The starting design is a 64-residue, three-helix minibinder against ribosomal RNA large subunit methyltransferase H from the Parcubacteria group. Its first two helices lie against the target, while the third makes no steady contact.

Target sequence: MRVKIITISKTKSEYSEAEAEFLKRLTKYALVEILNLKEELITKNRSIDEIMEKEGERILKNLDKDYYNIALHVMGKEITSVELSNLIKEIRDFKSGKICFIIGGPLGLSKEVLTIVDLALSMSKMTFTHQLIRLLLLEQIYRGFEIINNTGYHK

Starting binder: MNESQFAFLRQLAEYGFDELGMSEEEVREELRAMAKKHGIDDGAEELIEEVLRFVRRARRLRRR

Predicted complex (target, then binder):
């Protein structure tokens, strides 16, 4: 199975050691790729919408329609870890075997990105930094595979 | 009223103030446009004012 994570970030992750641990554990389940795209540079004459649209264009250029594309978005659908595991299993066994998660920058995701993805998910009603969301996503993907394989990691 | 809509607009407002140096009126106009674009219709003006009130207070509490 292939798992891609597209992120918008200005700097490398504060959580790189913890992320590396989950990436290592995931190698037994999937080929995992992280694609880091640059945040838009701040200039005085830019609106919020213009920044979001430009970052969205970078994401759209890197989307592959052969992947099941999932946007992480605060107004997305909330699901349980078991529901995420079922989604991963369905894509692995009965679809392309290719899943892509998309994490926006500080402003979130443009409407254009949200319109094209297959699903928009919310991790929580609470707000988190986009770097912390990235770590949490890696843990939840790992948890999803552990549920599929009935290892007891999920209690 | 909707917690996820509040969170969405709040993150935009904070960015507008902190990263773009916008005035409160500039942020309000941006929030109106973004609410409409993202389908936040009913009660949008009340929600925007609630967001601005919250962000104004939170920025004071962060004292420099």
């Amino acid at each position: 199975m292939r798992v891609k994570i597209i992120t918008i970030s200005k700097t490398k992750s504060e959580y790189s050691e913890a992320e590396a641990e989950f990436l290592k554990r995931l190698t037994k389940y999937a080929l995992v790729e992280i694609l880091n795209l640059k945040e838009e540079l701040i200039t005085k004459n830019r609106s919020i919408d213009e920044i979001m649209e430009k970052e969205g264009e970078r994401i759209l250029k890197n989307l592959d329609k052969d992947y099941y594309n999932i946007a992480l978005h605060v107004m997305g659908k909330e699901i349980t870890s078991v529901e995420l595991s079922n989604l991963i299993k369905e894509i692995r066994d009965f679809k392309s075997g290719k899943i892509c998660f998309i994490i926006g920058g500080p402003l979130g995701l443009s409407k254009e990105v949200l319109t094209i993805v297959d699903l928009a998910l919310s991790m929580s009603k609470m707000t988190f930094t986009h770097q912390l969301i990235r770590l949490l996503l890696l843990e939840q993907i790992y948890r999803g595979f552990e549920i599929i394989n009935n290892t007891g990691y999920h209690k | 009223m909707n917690e996820s809509q509040f969170a969405f607009l709040r993150q935009l407002a904070e960015y507008g103030f902190d990263e773009l140096g916008m005035s409160e009126e500039e942020v309000r106009e941006e929030l109106r446009a973004m609410a409409k674009k993202h389908g936040i219709d009913d009660g949008a003006e009340e929600l925007i004012e609630e967001v601005l009130r919250f962000v104004r207070r939170a920025r004071r509490l962060r004292r420099r």

Helix 1 covers a largely hydrophobic surface that includes target Met75, Pro106 and Leu107. Helix 2 runs past target Ile48 and Met52 to a group of charged side chains. All structures and binding effects here are computed, so experiments could show something different.

The first trial combines Q11R, L12A and E19Y in helix 1. Gln11 hydrogen-bonds to the backbone of target Leu107, Leu12 rests against target Ile48 and Leu107, and Glu19 touches target Ile42. Once these are introduced, the predicted interaction weakens sharply, and no reliable binding pose emerges. Shrinking Leu12 may leave a hydrophobic gap, though any of the three could be responsible.

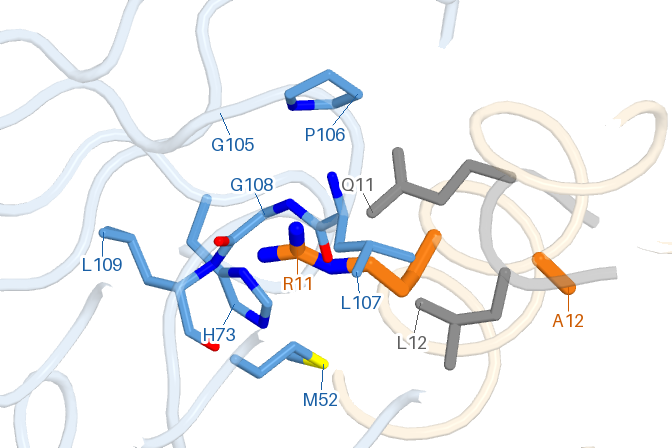
L12A and Q11R overlaid on the earlier pose near target Pro106 and Leu107, with old side chains gray, new ones orange and target residues blue. Each close-up shows one of several predicted models, with close polar atoms joined by dashes; some don't hold up in repeat predictions, and the text doesn't count them.

Next come Q5R, A7F and K37I. Gln5 lies on target Met75, Ala7 grazes target Val74 and Thr127, and Lys37 forms salt bridges with target Asp49, Glu53 and Glu112 while touching Lys111. Predicted affinity falls far below that of the start, and the binder cannot be placed with confidence. Taking a positive charge away from that acidic cluster is a plausible cause.

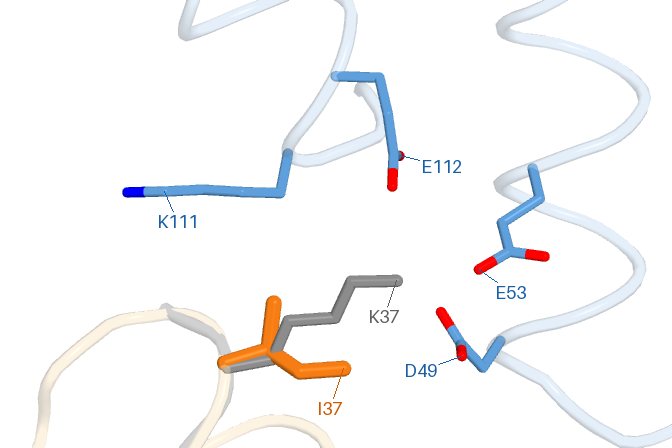
K37I on the earlier pose, beside target Asp49, Glu53 and Glu112.

G16A and L20I alter a glycine that skims target Ile48 and a leucine that sits against target Ile42 and Ile51. This form is predicted to grip less tightly. Ile20 reaches only Ile42, and binder Gln11 loses its hydrogen bond, despite added packing by binder Tyr15 and Lys37. Isoleucine branches closer to the backbone, which may fit this spot poorly.

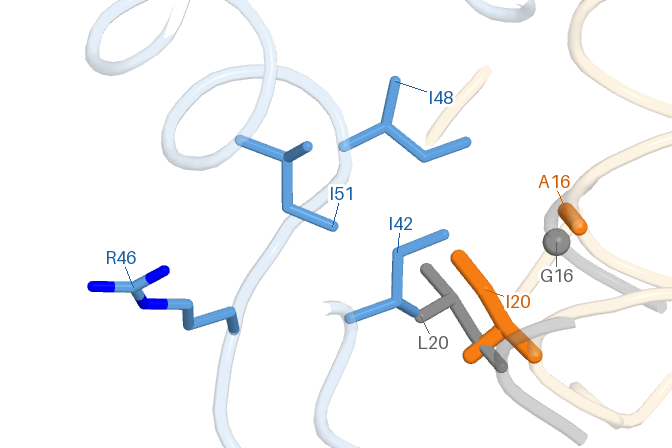
L20I and G16A near target Ile42, Ile48 and Ile51.

Y15Q with K37R replaces the ring lying on target Pro106 and Leu107 and the lysine facing the acidic cluster. The variant loses much of its predicted affinity and has no dependable pose. Since arginine keeps the charge, I suspect the missing ring, although arginine's shape could also matter.

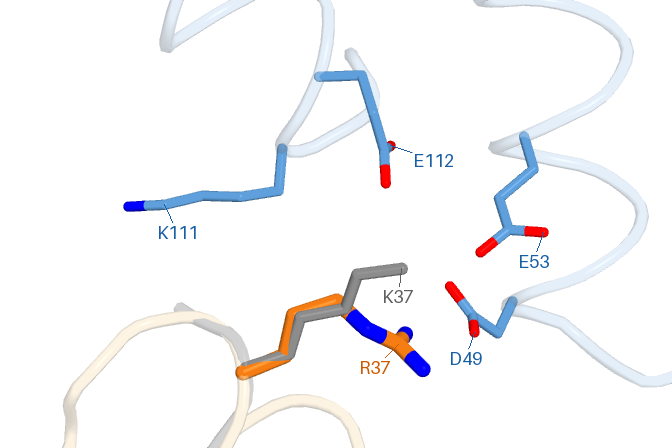
K37R on the earlier pose, facing target Asp49, Glu53 and Glu112.

E19D shortens the glutamate on target Ile42, and M22Y replaces a loop methionine that brushes target Arg46, Ser47 and Ile48. Together they greatly reduce modelled binding. Tyr22 bonds to the Arg46 backbone, but Asp19 hardly reaches Ile42, binder Leu20 shifts from target Ile51 to Ile48, and binder Glu30 loses its bond to the Ile48 backbone. The bulky ring may be displacing its neighbours.

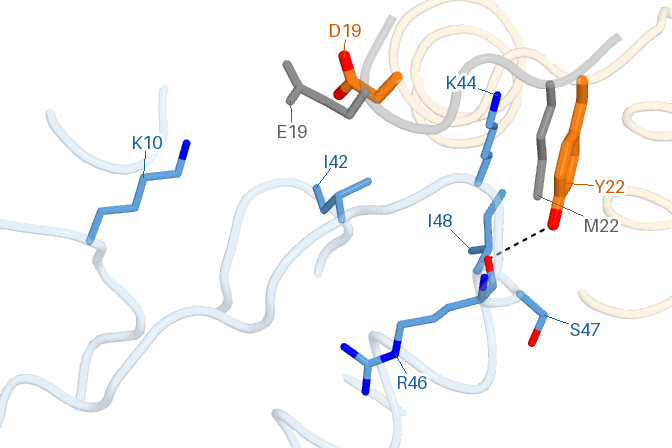
M22Y and E19D near target Ile42, Arg46 and Ile48.

The next pair is E3K and E30S. Glu3 only grazes target Lys125, whereas Glu30 lies against target Ser47 and Ile48 and makes that backbone bond. With both in place, the computed interaction is much weaker. Lys3 has no lasting contact and Ser30 scarcely meets Ile48, so serine is probably too short here.

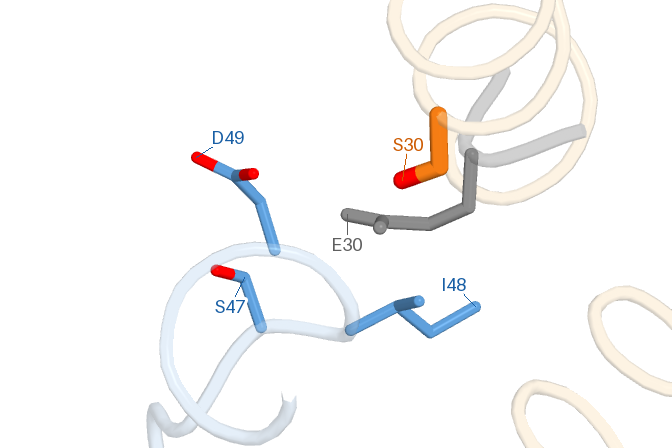
E30S beside target Ser47, Ile48 and Asp49.

E30Q, H38Y and E50A change the same glutamate, a histidine touching target Lys111, and a helix 3 residue off the interface. Predicted affinity improves, and this becomes the working design. Gln30 keeps the glutamate's contacts, Ala50 makes none, and binder Phe8 picks up target Met52. Tyr38 now nestles among target Met75, Ser110, Lys111 and Leu114 and hydrogen-bonds to the backbone of Leu109 and Lys111. A larger ring with a hydroxyl tip looks like the main gain, though removing a negative charge near target Asp49 could also help.

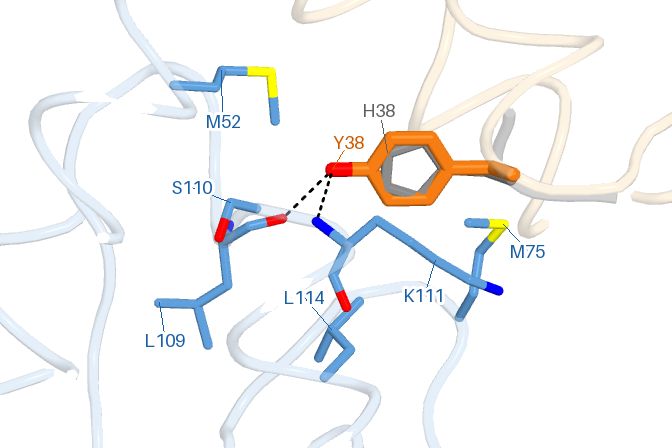
H38Y among target Met75, Leu109, Lys111 and Leu114.

S4A and R57E affect a serine on target Met75 and a helix 3 arginine with no steady partner. This form is expected to grip about as tightly, and it is not carried forward. Ala4 still touches Met75, suggesting that the serine hydroxyl is dispensable.

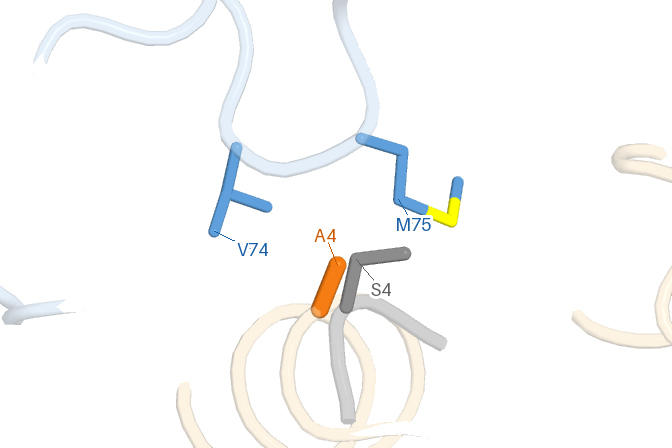
S4A beside target Val74 and Met75.

Y15L and K37D revisit the ring on target Pro106 and Leu107 and the salt-bridging lysine. The variant suffers a large loss of predicted affinity, with no trustworthy pose. Aspartate would likely be repelled by the target's acidic cluster, and leucine lacks the ring's flat face.

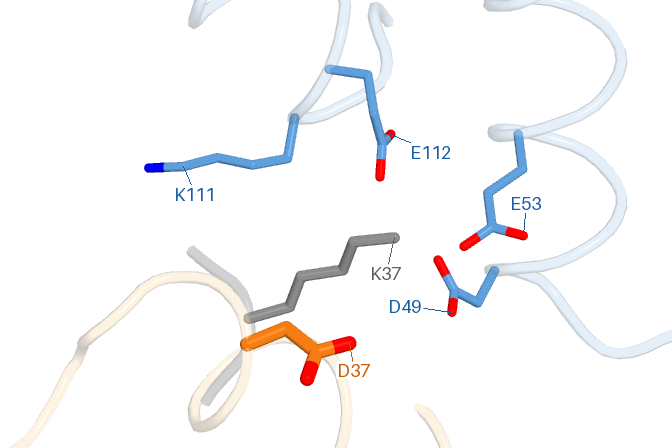
K37D on the earlier pose, near target Asp49, Glu53 and Glu112.

M22L and G43R are both loop substitutions. Met22 lightly touches target Arg46 and Ser47, and Gly43 has no steady contact. The pair boosts predicted binding and joins the working design. Leu22 settles against Arg46, and binder Leu20 gains both packing and a backbone hydrogen bond with that arginine. Binder Tyr15 adds target Ile42, while Gln30 lets go of target Ser47. Arg43 stays off the interface, so a better-seated loop around Leu22 is the likelier explanation.

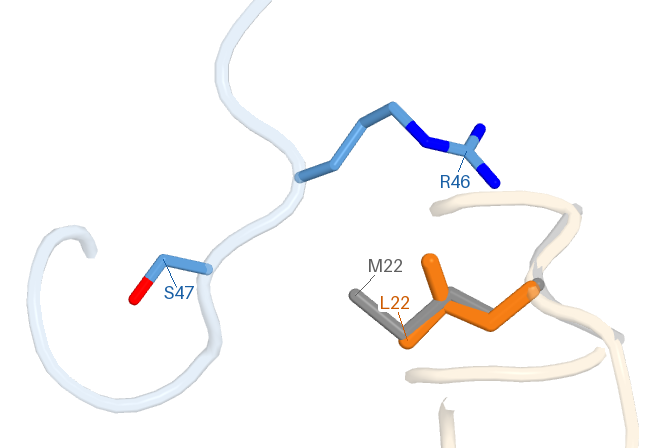
M22L beside target Arg46 and Ser47.

F8K and L12F change the hydrophobic face of helix 1, where Phe8 contacts target Met52, His73, Val74 and Met75, and Leu12 contacts target Ile48 and Leu107. Once they are introduced, the modelled interaction weakens drastically and the pose becomes uncertain. Lysine may bury a charge in a greasy patch, and Phe12 may be too large.

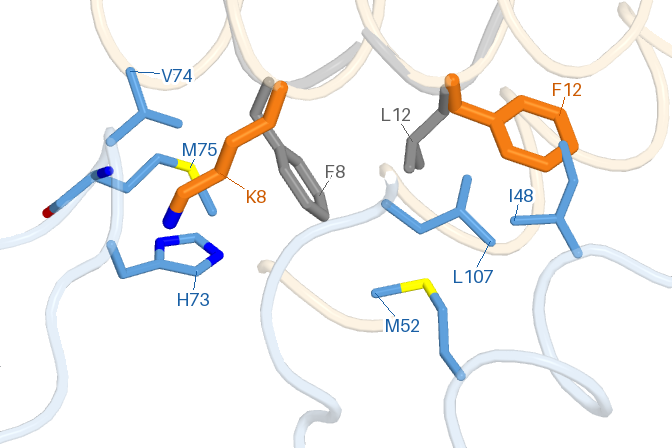
F8K and L12F on the earlier pose, near target Ile48, Met75 and Leu107.

E26Y and Y38L replace a glutamate that now forms a salt bridge with target Arg46 and the tyrosine bonded to target Leu109 and Lys111. Predicted affinity drops far below the working design's, and no convincing pose is found. Neither replacement can reproduce the polar interaction of the old residue, which may explain the drop.

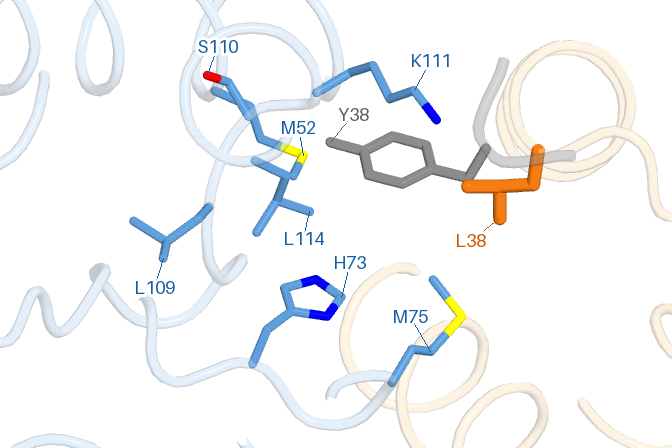
Y38L on the earlier pose, among target Met75, Leu109 and Lys111.

G21W, E26D and K37Y involve a glycine grazing target Arg46, the glutamate paired with that arginine, and the lysine paired with target Asp49 and Glu53. This form is predicted to grip far less tightly, without a settled pose. Tryptophan could strain the loop, aspartate has less reach, and tyrosine lacks the charge, but their effects cannot be separated.

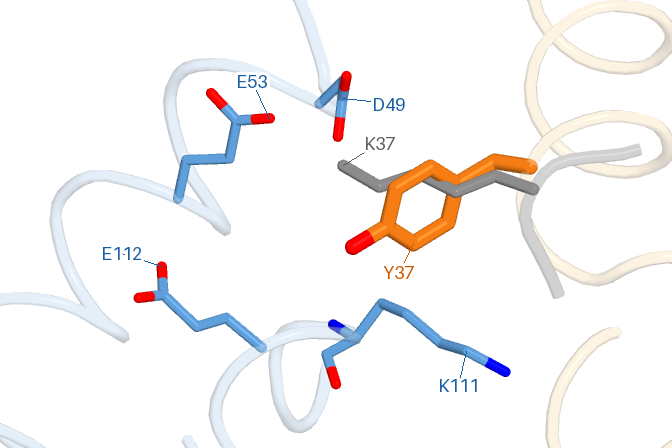
K37Y on the earlier pose, beside target Asp49, Glu53 and Lys111.

Q11L and L22Y exchange the glutamine bonded to the backbone of target Leu107 and the leucine on target Arg46. The variant loses a great deal of computed affinity. Leu11 touches Leu107 but cannot make the side-chain hydrogen bond. Tyr22 bonds to the Arg46 backbone and meets target Ile48, while binder Leu20 loses its hold on Arg46. Again, tyrosine here seems to gain contacts at a neighbour's expense.

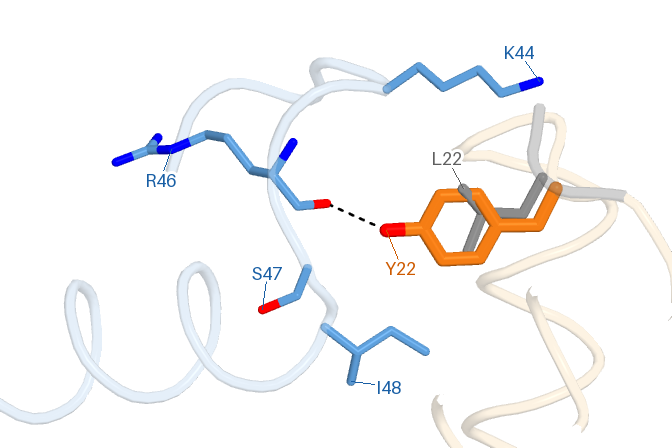
L22Y near target Arg46, Ser47 and Ile48.

Q11N shortens that same glutamine, and R63A replaces a helix 3 arginine with no steady contact. In this binder, the pair boosts predicted binding, and both are kept. Asn11 bonds to the backbone of target Pro106 instead of Leu107, Ala63 stays off the interface, and binder Phe8 loses target Met52. The shorter amide may suit this target loop better, though the contacts alone don't explain the gain.

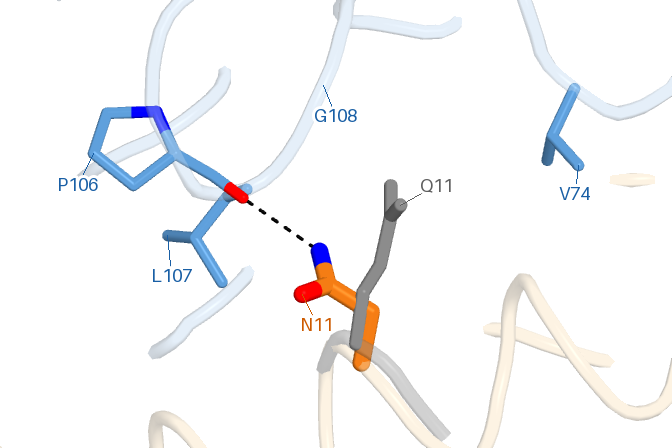
Q11N beside target Pro106, Leu107 and Gly108.

E19G, L22F and M34A come next. Glu19 now only skims target Ile42, Leu22 rests on target Arg46, and Met34 lies across target Asp49 and Met52. With these substitutions, the predicted interaction weakens greatly. Gly19 and Phe22 make only glancing contacts, Ala34 makes no steady one, and binder Leu20 and Gln30 lose their hydrogen bonds to Arg46. Lost methionine packing and a disturbed loop probably both contribute.

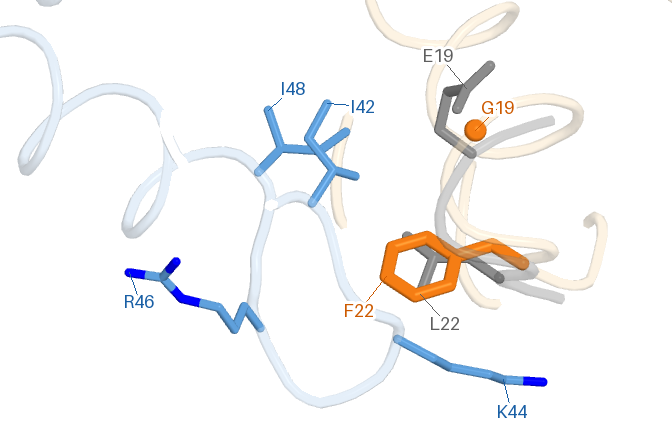
L22F and E19G near target Ile42, Lys44 and Arg46.

N11Y and M34Y replace the amide bonded to target Pro106 and the methionine on target Asp49 and Met52. Expected affinity is much diminished, and the binder's placement is unreliable. Rigid rings may not fit where a small amide and a flexible chain do.

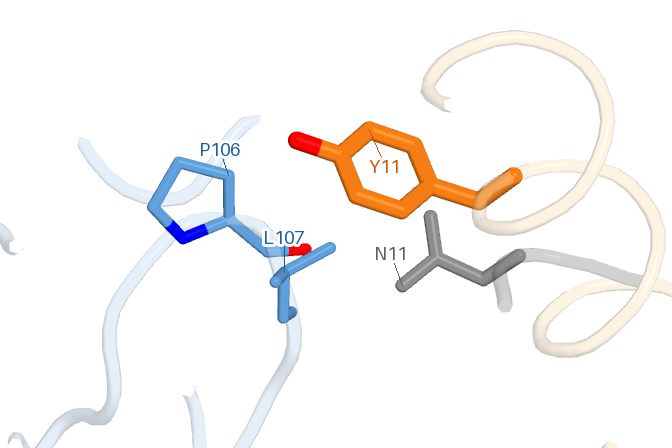
N11Y beside target Pro106 and Leu107.

Y15E and L22F change the tyrosine on target Pro106 and Leu107 and the leucine on target Arg46. The modelled grip is far looser, with no clear pose. A carboxylate is likely a poor partner for that nonpolar surface, and every trial with an aromatic residue at binder position 22 has fared badly.

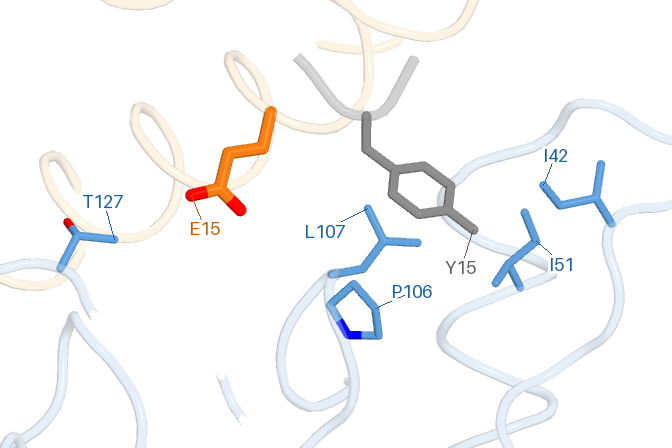
Y15E on the earlier pose, near target Ile42, Pro106 and Leu107.

Y15L and E19F alter that tyrosine again, along with the glutamate grazing target Ile42. This variant loses much of its predicted affinity and cannot be positioned reliably. Binder Lys37 is intact this time, which hints that hydrophobicity alone cannot replace Tyr15, although Phe19 may share the blame.

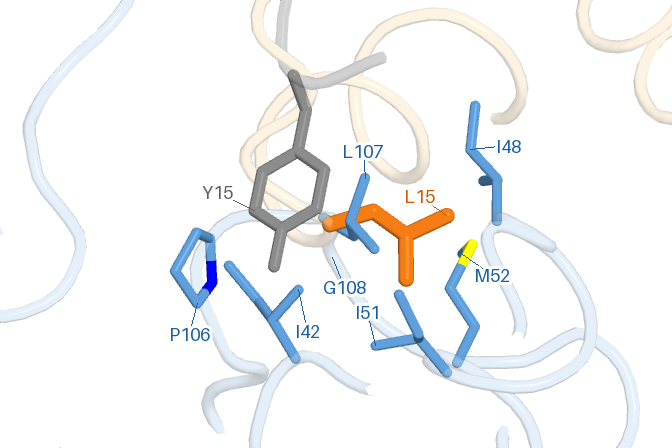
Y15L on the earlier pose, among target Ile42, Pro106 and Leu107.

The best design overall carries M22L, E30Q, H38Y, G43R, E50A, Q11N and R63A. It is predicted to bind far better than the start, with a confidently modelled interface.

Final binder: MNESQFAFLRNLAEYGFDELGLSEEEVREQLRAMAKKYGIDDRAEELIEAVLRFVRRARRLRAR

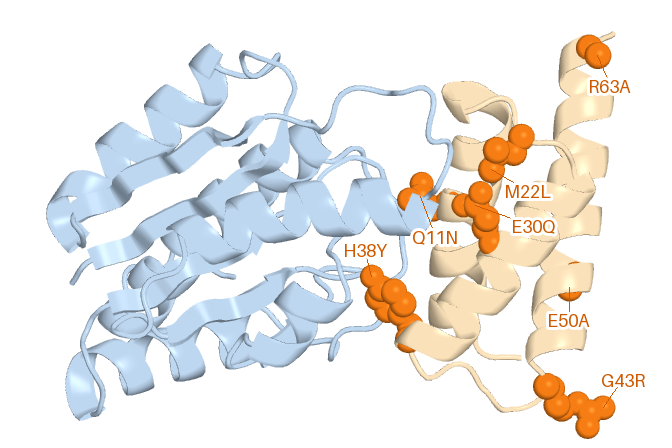
The final complex, with the target pale blue, the binder pale orange and side chains that differ from the start as orange spheres.

For this target, the predictions favor a hydrophobic face on binder helix 1: Phe8 against target His73, Val74 and Met75, Leu12 between target Ile48 and Leu107, and the Tyr15 ring on target Pro106 and Leu107. Around it, they favor polar groups that reach the target's backbone, namely a short amide at binder position 11, glutamine at 30 and tyrosine at 38. Target Arg46 is best held by leucines at binder positions 20 and 22 and a glutamate at 26. A flexible Met34 covers target Met52, and Lys37 complements the target's acidic cluster.

The predictions disfavor aromatics at binder position 22, bulky or nonpolar residues at 11, loss of the ring at 8, 15 or 38, much shorter side chains at 12, 30 or 34, and loss of the lysine at 37. Binder position 4 tolerates alanine, and the sampled helix 3 positions accept change. Because every trial combines substitutions, each of these single-position preferences remains an inference.